Mutating a minibinder against a HicB-like antitoxin

A leucine flanked by acidic residues stood out at the binding site of the target, a HicB-like antitoxin. It sat on a helix, and the site extended from there to strands carrying a histidine and a tyrosine. All structures and binding outcomes described here came from computation, and none was measured.

Target sequence: MNYTATVTREGDMWLAEVPGLPGAHAYARTLSRLREELTDAVILSADLDDDADVGIEFQLDPKSTNQLIIDAFEVARQRVALRDKECQVVRQTAAVAKKLIADGWSVRDAAGALDVTPGRISQLVKQ

Starting minibinder, 89 residues: MSKEEKERLESVKRVSKRVESQDGNLEAIAKGGPKDKRRIAFLKKLAKFGRKEVLAQLKRVQKEFKGKKDYTKRGKKLIEDAIEYLEKN

Structure prediction before any mutation:
């Protein structure tokens, strides 16, 4: 289950809550501990299995005025988006490479079309 | 009122809100279920930030559920034990 949590910084503490899920609040000195505490709170508040795989996406409270924190959260968002897109393109490249080879394209032509090396095509098709 | 005292009051208000949001967890304990021990442990962690607030909420649930048919023997004992633990610690 994936949840979006609103995060604020107050003094030396981080606060988080999951909108619409009463009791899913957390309070910690570090973001790592905040994630752990919020996961526990979500399991209890949503009555999930004890071993449930809980995904939490932190979003900075839009009312935050601390520009350094705003910038840090924005850069982190951009880094995650780039990694996700890269994974998506790798999967698409492998799927298209397999279809091209099955359609009778040479490894060199498939590589040229997908803008990768011929060795990369051979690797992707074998998986 | 000092800056430190104002910050302490704001912290207490946040804990009170968080304790009030735990009514569903306390109701689940009173009715009984497989997560009861985990819910108690979570309340004990929350009590580190507001022991009086958690105690008050446990006692309120005790009074509210008194005589109700879905107030299980196990739930009653767990709530009584939690109150005793927090009063000692």
């Amino acid at each position: 289950m994936n949840y979006t949590a609103t995060v604020t910084r107050e003094g030396d503490m981080w606060l988080a809550e999951v909108p619409g899920l009463p009791g899913a609040h957390a309070y910690a000195r570090t973001l790592s501990r905040l994630r752990e505490e919020l996961t526990d709170a979500v399991i209890l508040s949503a009555d999930l299995d004890d071993d449930a795989d809980v995904g939490i996406e932190f979003q900075l409270d839009p009312k935050s005025t601390n520009q350094l924190i705003i910038d840090a959260f924005e850069v982190a968002r951009q880094r995650v988006a780039l990694r996700d897109k890269e994974c998506q393109v790798v999967r698409q490249t492998a799927a298209v490479a397999k279809k091209l080879i099955a359609d009778g394209w040479s490894v060199r032509d498939a590589a040229g079309a997908l803008d990768v090396t011929p060795g990369r095509i051979s690797q992707l098709v074998k998986q | 009122m000092s800056k430190e005292e104002k910050e302490r009051l704001e912290s207490v208000k946040r804990v009170s809100k968080r304790v009030e949001s735990q009514d569903g967890n306390l109701e689940a304990i009173a009715k009984g279920g497989p997560k009861d021990k985990r819910r108690i442990a979570f309340l004990k962690k929350l009590a580190k930030f507001g022991r009086k607030e958690v105690l008050a909420q446990l006692k309120r649930v005790q009074k509210e559920f008194k005589g109700k048919k879905d107030y299980t023997k196990r739930g009653k004992k767990l709530i009584e034990d939690a109150i005793e633990y927090l009063e000692k610690n």

In the starting model, the binder's third helix presented K35, R38, R39 and K45 to the target's acidic E37, D40, D47 and D50. On the same helix, F42 rested against target A41 and the leucine, L44, while F49 met target Y27. From the binder's second helix, R14, R18 and Q22 reached target E10, H25 and G23, respectively. This design served as the first lead, and each candidate was made from the current lead and compared with it.

Mutating R to I at position 38 likely disfavored complex formation, and by a wide margin. The arginine had formed salt bridges with target D40 and D50, hydrogen bonded to the backbone of D50, and lain against I43 and L44. The candidate could not be placed reliably on the target, so its contacts were unknown. Isoleucine offered hydrophobic surface but neither charge nor a side-chain hydrogen bond donor, which probably suited this acidic patch poorly.

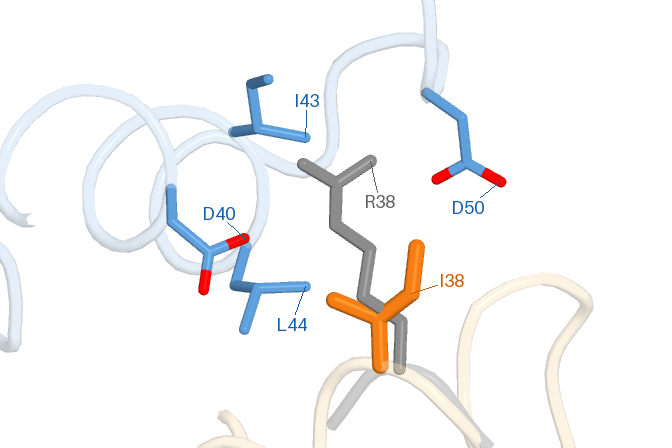
R to I at position 38, overlaid on the earlier design's pose, with the old side chain gray, the new one orange, and target D40, I43, L44 and D50 blue. In every panel, a dashed line is a polar contact in that particular model; some don't hold up in repeat predictions, and the text doesn't count them.

Given K to R at position 35 together with R to K at position 38, the model expected diminished binding. Binder K35 had paired with target D47 and hydrogen bonded to the backbone of L48, in the loop following the target helix. The swap preserved total charge yet gave no dependable complex. This suggested that side-chain reach and shape mattered too, although neither mutation could be singled out.

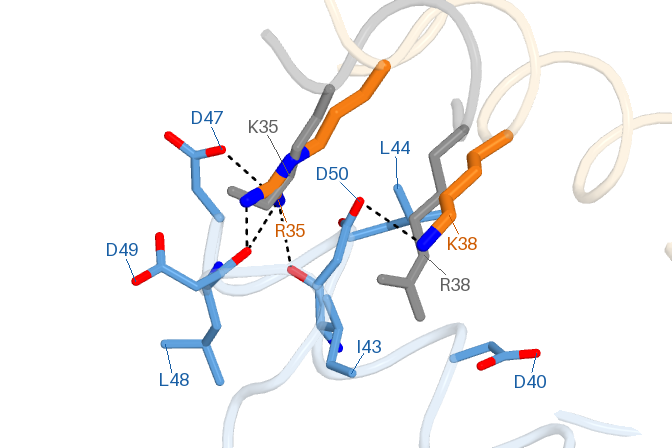
K to R at position 35 and R to K at position 38, with target D40, I43, L44, D47, L48, D49 and D50.

After K to S at position 45, the binder likely bound far more loosely. The lysine had bridged to E37 and D40 on the target helix. No trustworthy arrangement emerged with serine, which was presumably too short to reach those carboxylates and had no charge to offer them.

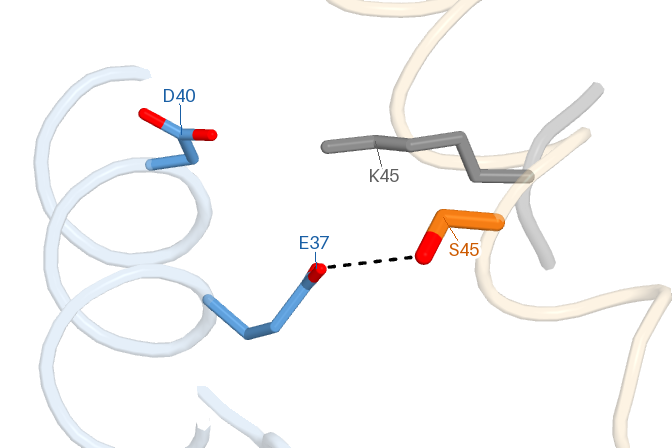
K to S at position 45, with target E37 and D40.

For the candidate with K to L at position 35, the interface was predicted to bind much worse. Leucine retained hydrocarbon bulk but lacked the amino group that had engaged target D47 and the L48 backbone. The binder's placement became uncertain, and the loss of that charged tip was a plausible cause.

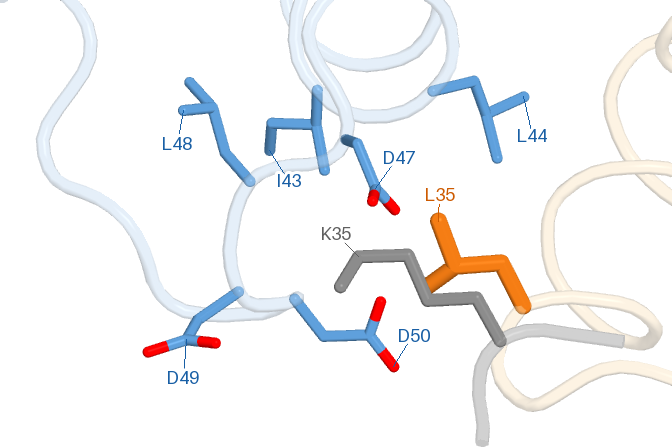
K to L at position 35, with target I43, L44 and the loop from D47 to D50.

The computed binding call for S to W at position 21 with R to H at position 38 was a large loss. Binder S21, on the second helix, had only grazed target P22 and G23. Tryptophan may have crowded that loop, and a shorter, mostly neutral histidine was unlikely to replace the arginine's salt bridges. With the mutations made together and no settled pose, their effects could not be separated.

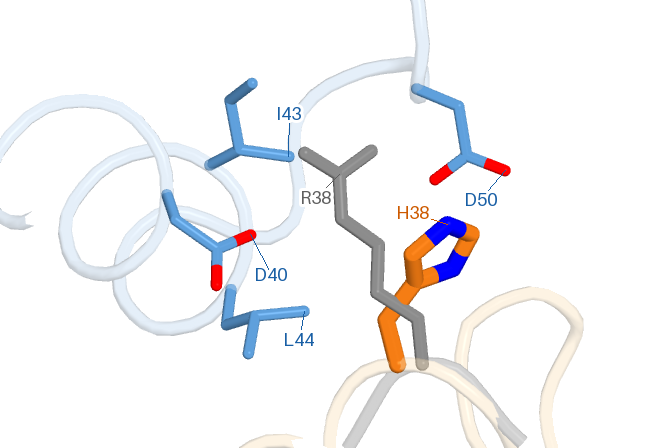
R to H at position 38, overlaid on the earlier design's pose, with target D40, I43, L44 and D50.

Changing K to I at position 45 likely disfavored complex formation strongly, and the model found no convincing way to seat the binder. A larger hydrophobic residue thus shared the fate of serine. Both removed the positive charge facing target E37 and D40, which seemed the simplest explanation.

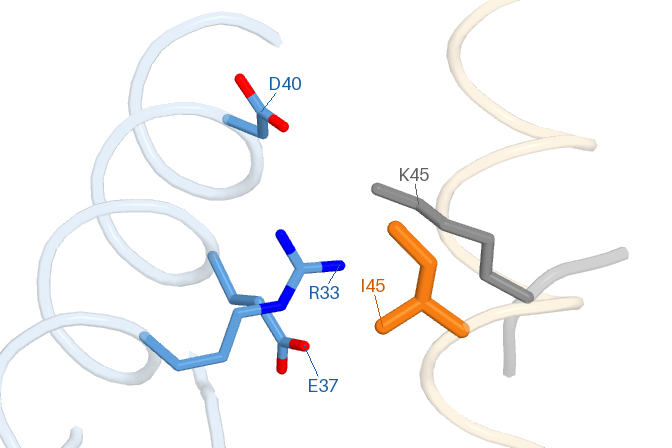
K to I at position 45, with target R33, E37 and D40.

Given R to Y at position 38, the model expected sharply diminished binding. Tyrosine could in principle pack against target I43 and L44 and donate a hydrogen bond, but no reliable complex showed it doing so. Size and polarity apparently could not substitute for the arginine's pairing with target D40 and D50.

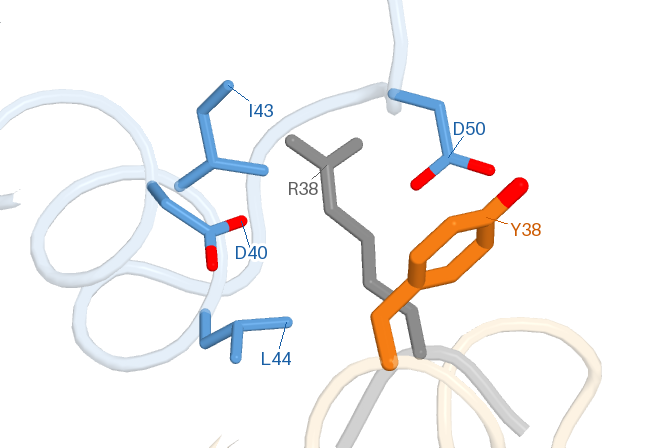
R to Y at position 38, overlaid on the earlier design's pose, with target D40, I43, L44 and D50.

After R to K at position 18 and R to D at position 38, the binder likely held the target much more loosely. The first mutation was a conservative change to a residue that had rested on target H25. The second reversed the charge facing target D40 and D50. Repulsion there was a reasonable suspect, but the pose was unresolved and neither mutation was tested alone.

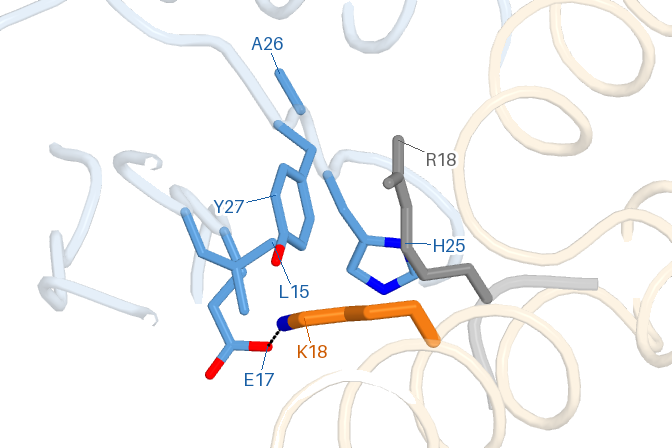
R to K at position 18, with target L15, E17, H25, A26 and Y27.

For the candidate with N to F at position 25, the modelled interface bound far worse. This asparagine on the binder's second helix had only brushed target L44 and S45, and the candidate had no well-defined placement, so the contacts did not explain the drop. There may have been too little room for a phenyl ring.

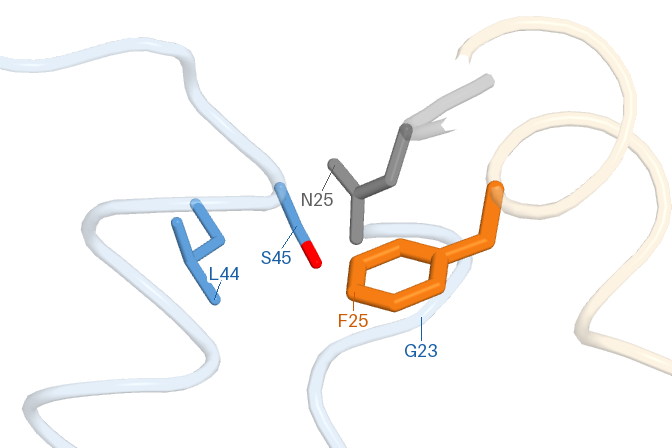
N to F at position 25, with target G23, L44 and S45.

The predicted binding call for R to M at position 18 with N to I at position 25 was a heavy loss. Both mutations replaced polar side chains with hydrophobic ones, beside target H25 and near target L44 and S45, respectively. The model gave no credible complex from which to assign a cause. The starting design remained the current lead.

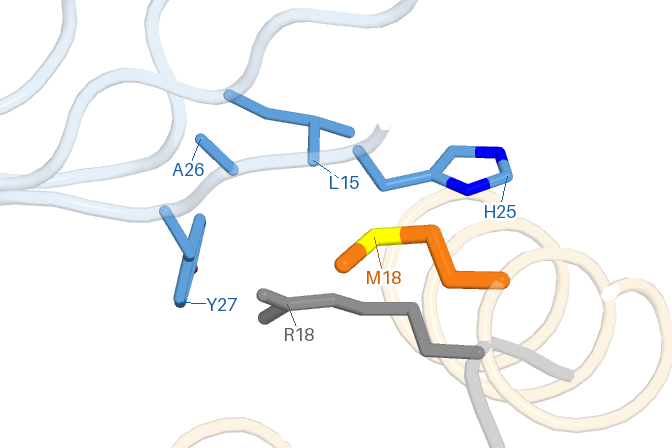
R to M at position 18, with target L15, H25, A26 and Y27.

Mutating S to D at position 11 likely left complex formation about unaffected. Neither residue, in a loop before the binder's second helix, kept a consistent contact with the target, which fitted the outcome. A hydrogen bond appeared elsewhere, between binder S21 and target H25, without evident benefit. The mutation was not kept.

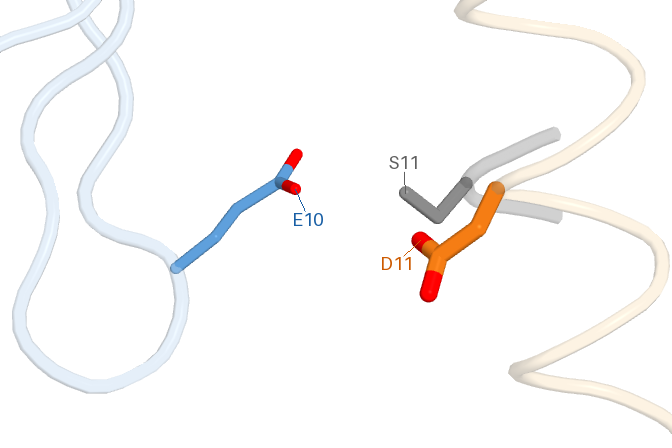
S to D at position 11, with the old binder overlaid on the new pose and target E10 drawn.

Given R to T at position 18 and S to D at position 21, the model expected improved binding. Where the arginine had simply leaned on target H25, binder T18 packed against and hydrogen bonded to both H25 and Y27. Binder D21 went beyond the serine's glancing contact, packing against target P22 and H25 and hydrogen bonding to H25, despite lying near the like-charged target E17. Binder Q22 also settled against target G23. Short polar side chains appeared to suit the target's histidine and tyrosine, whose rings offer both packing surface and hydrogen bond partners. The credit belonged to the pair, and both mutations were carried forward in the current lead.

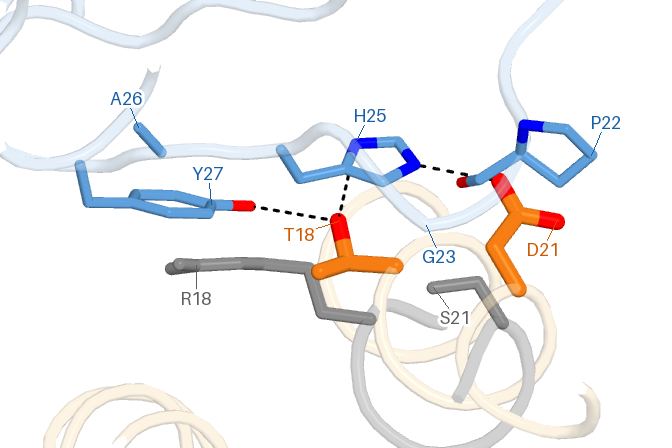
R to T at position 18 and S to D at position 21, with target P22, G23, H25, A26 and Y27.

After R to I at position 14 and F to M at position 49, the binder likely bound far more weakly. In the current lead, R14 formed a salt bridge with target E10 and lay against L15, while F49 contacted target M13 and Y27. The candidate gave up a charge and a rigid aromatic ring at once, and it could not be positioned with confidence. Either loss might have been responsible, and neither mutation was kept.

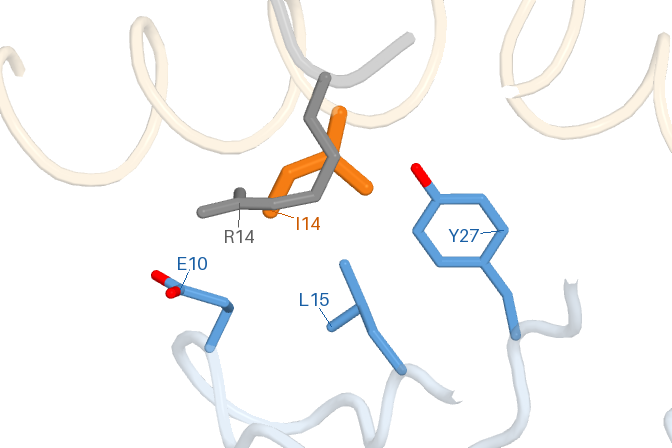
R to I at position 14, with target E10, L15 and Y27.

For the candidate with E to P at position 10, the interface was predicted to bind better. The binder's glutamate, in the loop before the second helix, had made no lasting contact, whereas proline nestled against target L15 and Y27. Nearby, binder S11 gained a backbone hydrogen bond to target E10, and binder K17 gained a salt bridge with target E17. Binder R14 exchanged its salt bridge with target E10 for a hydrogen bond to target T8. Proline probably helped by covering hydrophobic surface on the strands, and it may also have stiffened the loop. This candidate became the current lead.

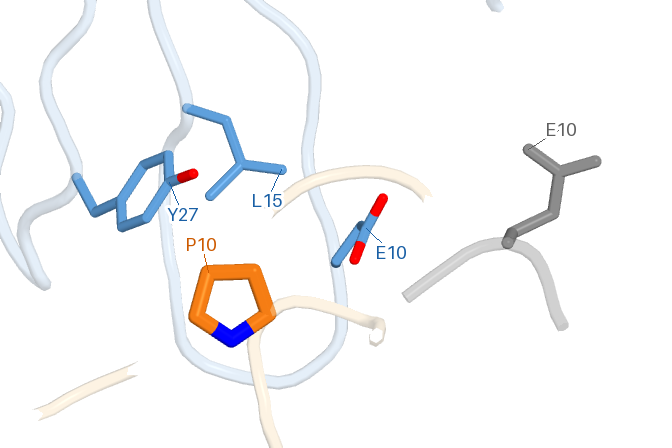
E to P at binder position 10, with the old binder overlaid on the new pose and target E10, L15 and Y27 drawn.

The computed binding call for R to W at position 14 was a large loss. Tryptophan spread across target L15, H25, A26 and Y27 but lacked the arginine's hydrogen bond to T8. Binder V15 and T18 both lost their packing against target Y27, and T18 lost its hydrogen bond to it, although binder N25 gained one to target S45. The bulky indole seemed to have won its contacts by displacing better-suited neighbours. The current lead was retained.

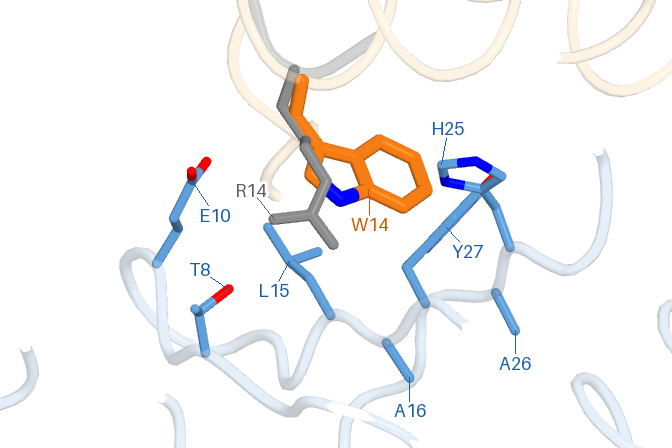
R to W at position 14, with target T8, E10, L15, H25, A26 and Y27 among the residues drawn.

Changing K to N at position 45 likely disfavored complex formation severely. Asparagine still touched target E37, but a neutral hydrogen bond replaced the salt bridge. Farther away, the links from binder R14 to target T8 and from binder K17 to target E17 disappeared, as did the hydrogen bond from binder T18 to target H25. Binder R14 regained its bridge to target E10, and binder K35 and R38 added packing against target D50 and D40, respectively. As with serine and isoleucine, the missing positive charge was the probable cause, and the mutation was dropped.

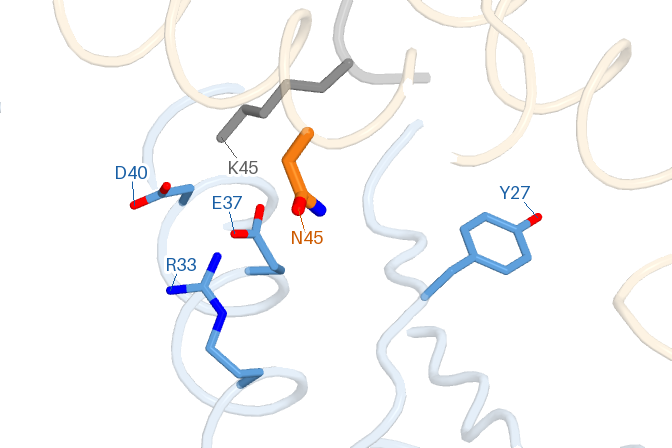
K to N at position 45, with target Y27, R33, E37 and D40.

The best design overall carried E to P at position 10, R to T at position 18 and S to D at position 21. It was predicted to bind far better than the starting design, and its interface was modelled with confidence.

Final sequence: MSKEEKERLPSVKRVSKTVEDQDGNLEAIAKGGPKDKRRIAFLKKLAKFGRKEVLAQLKRVQKEFKGKKDYTKRGKKLIEDAIEYLEKN

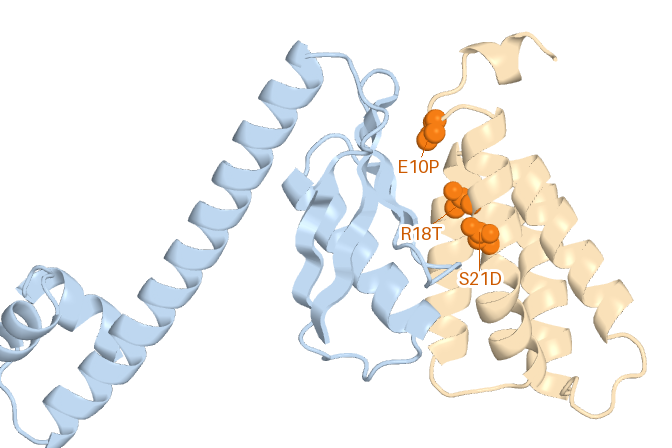
The whole final complex, with the target pale blue, the binder pale orange, and the side chains that differ from the start as orange spheres.

Taken together, the predictions favored positive side chains on the binder's third helix, facing the target's acidic helix and loop: lysine at 35 for D47 and D50, arginine at 38 for D40 and D50, and lysine at 45 for E37. Binder R39 and F42 flanked target L44, and binder L46 and F49 covered target Y27, although none of these was mutated alone. Against the target's strands, the predictions favored proline at 10 over L15 and Y27, arginine at 14 beside T8, and the short polar pair of threonine at 18 and aspartate at 21 around H25. They argued against removing the charge at binder position 35, 38 or 45, exchanging the lysine and arginine at 35 and 38, placing tryptophan at 14, or replacing the asparagine at 25 with a bulky hydrophobic residue.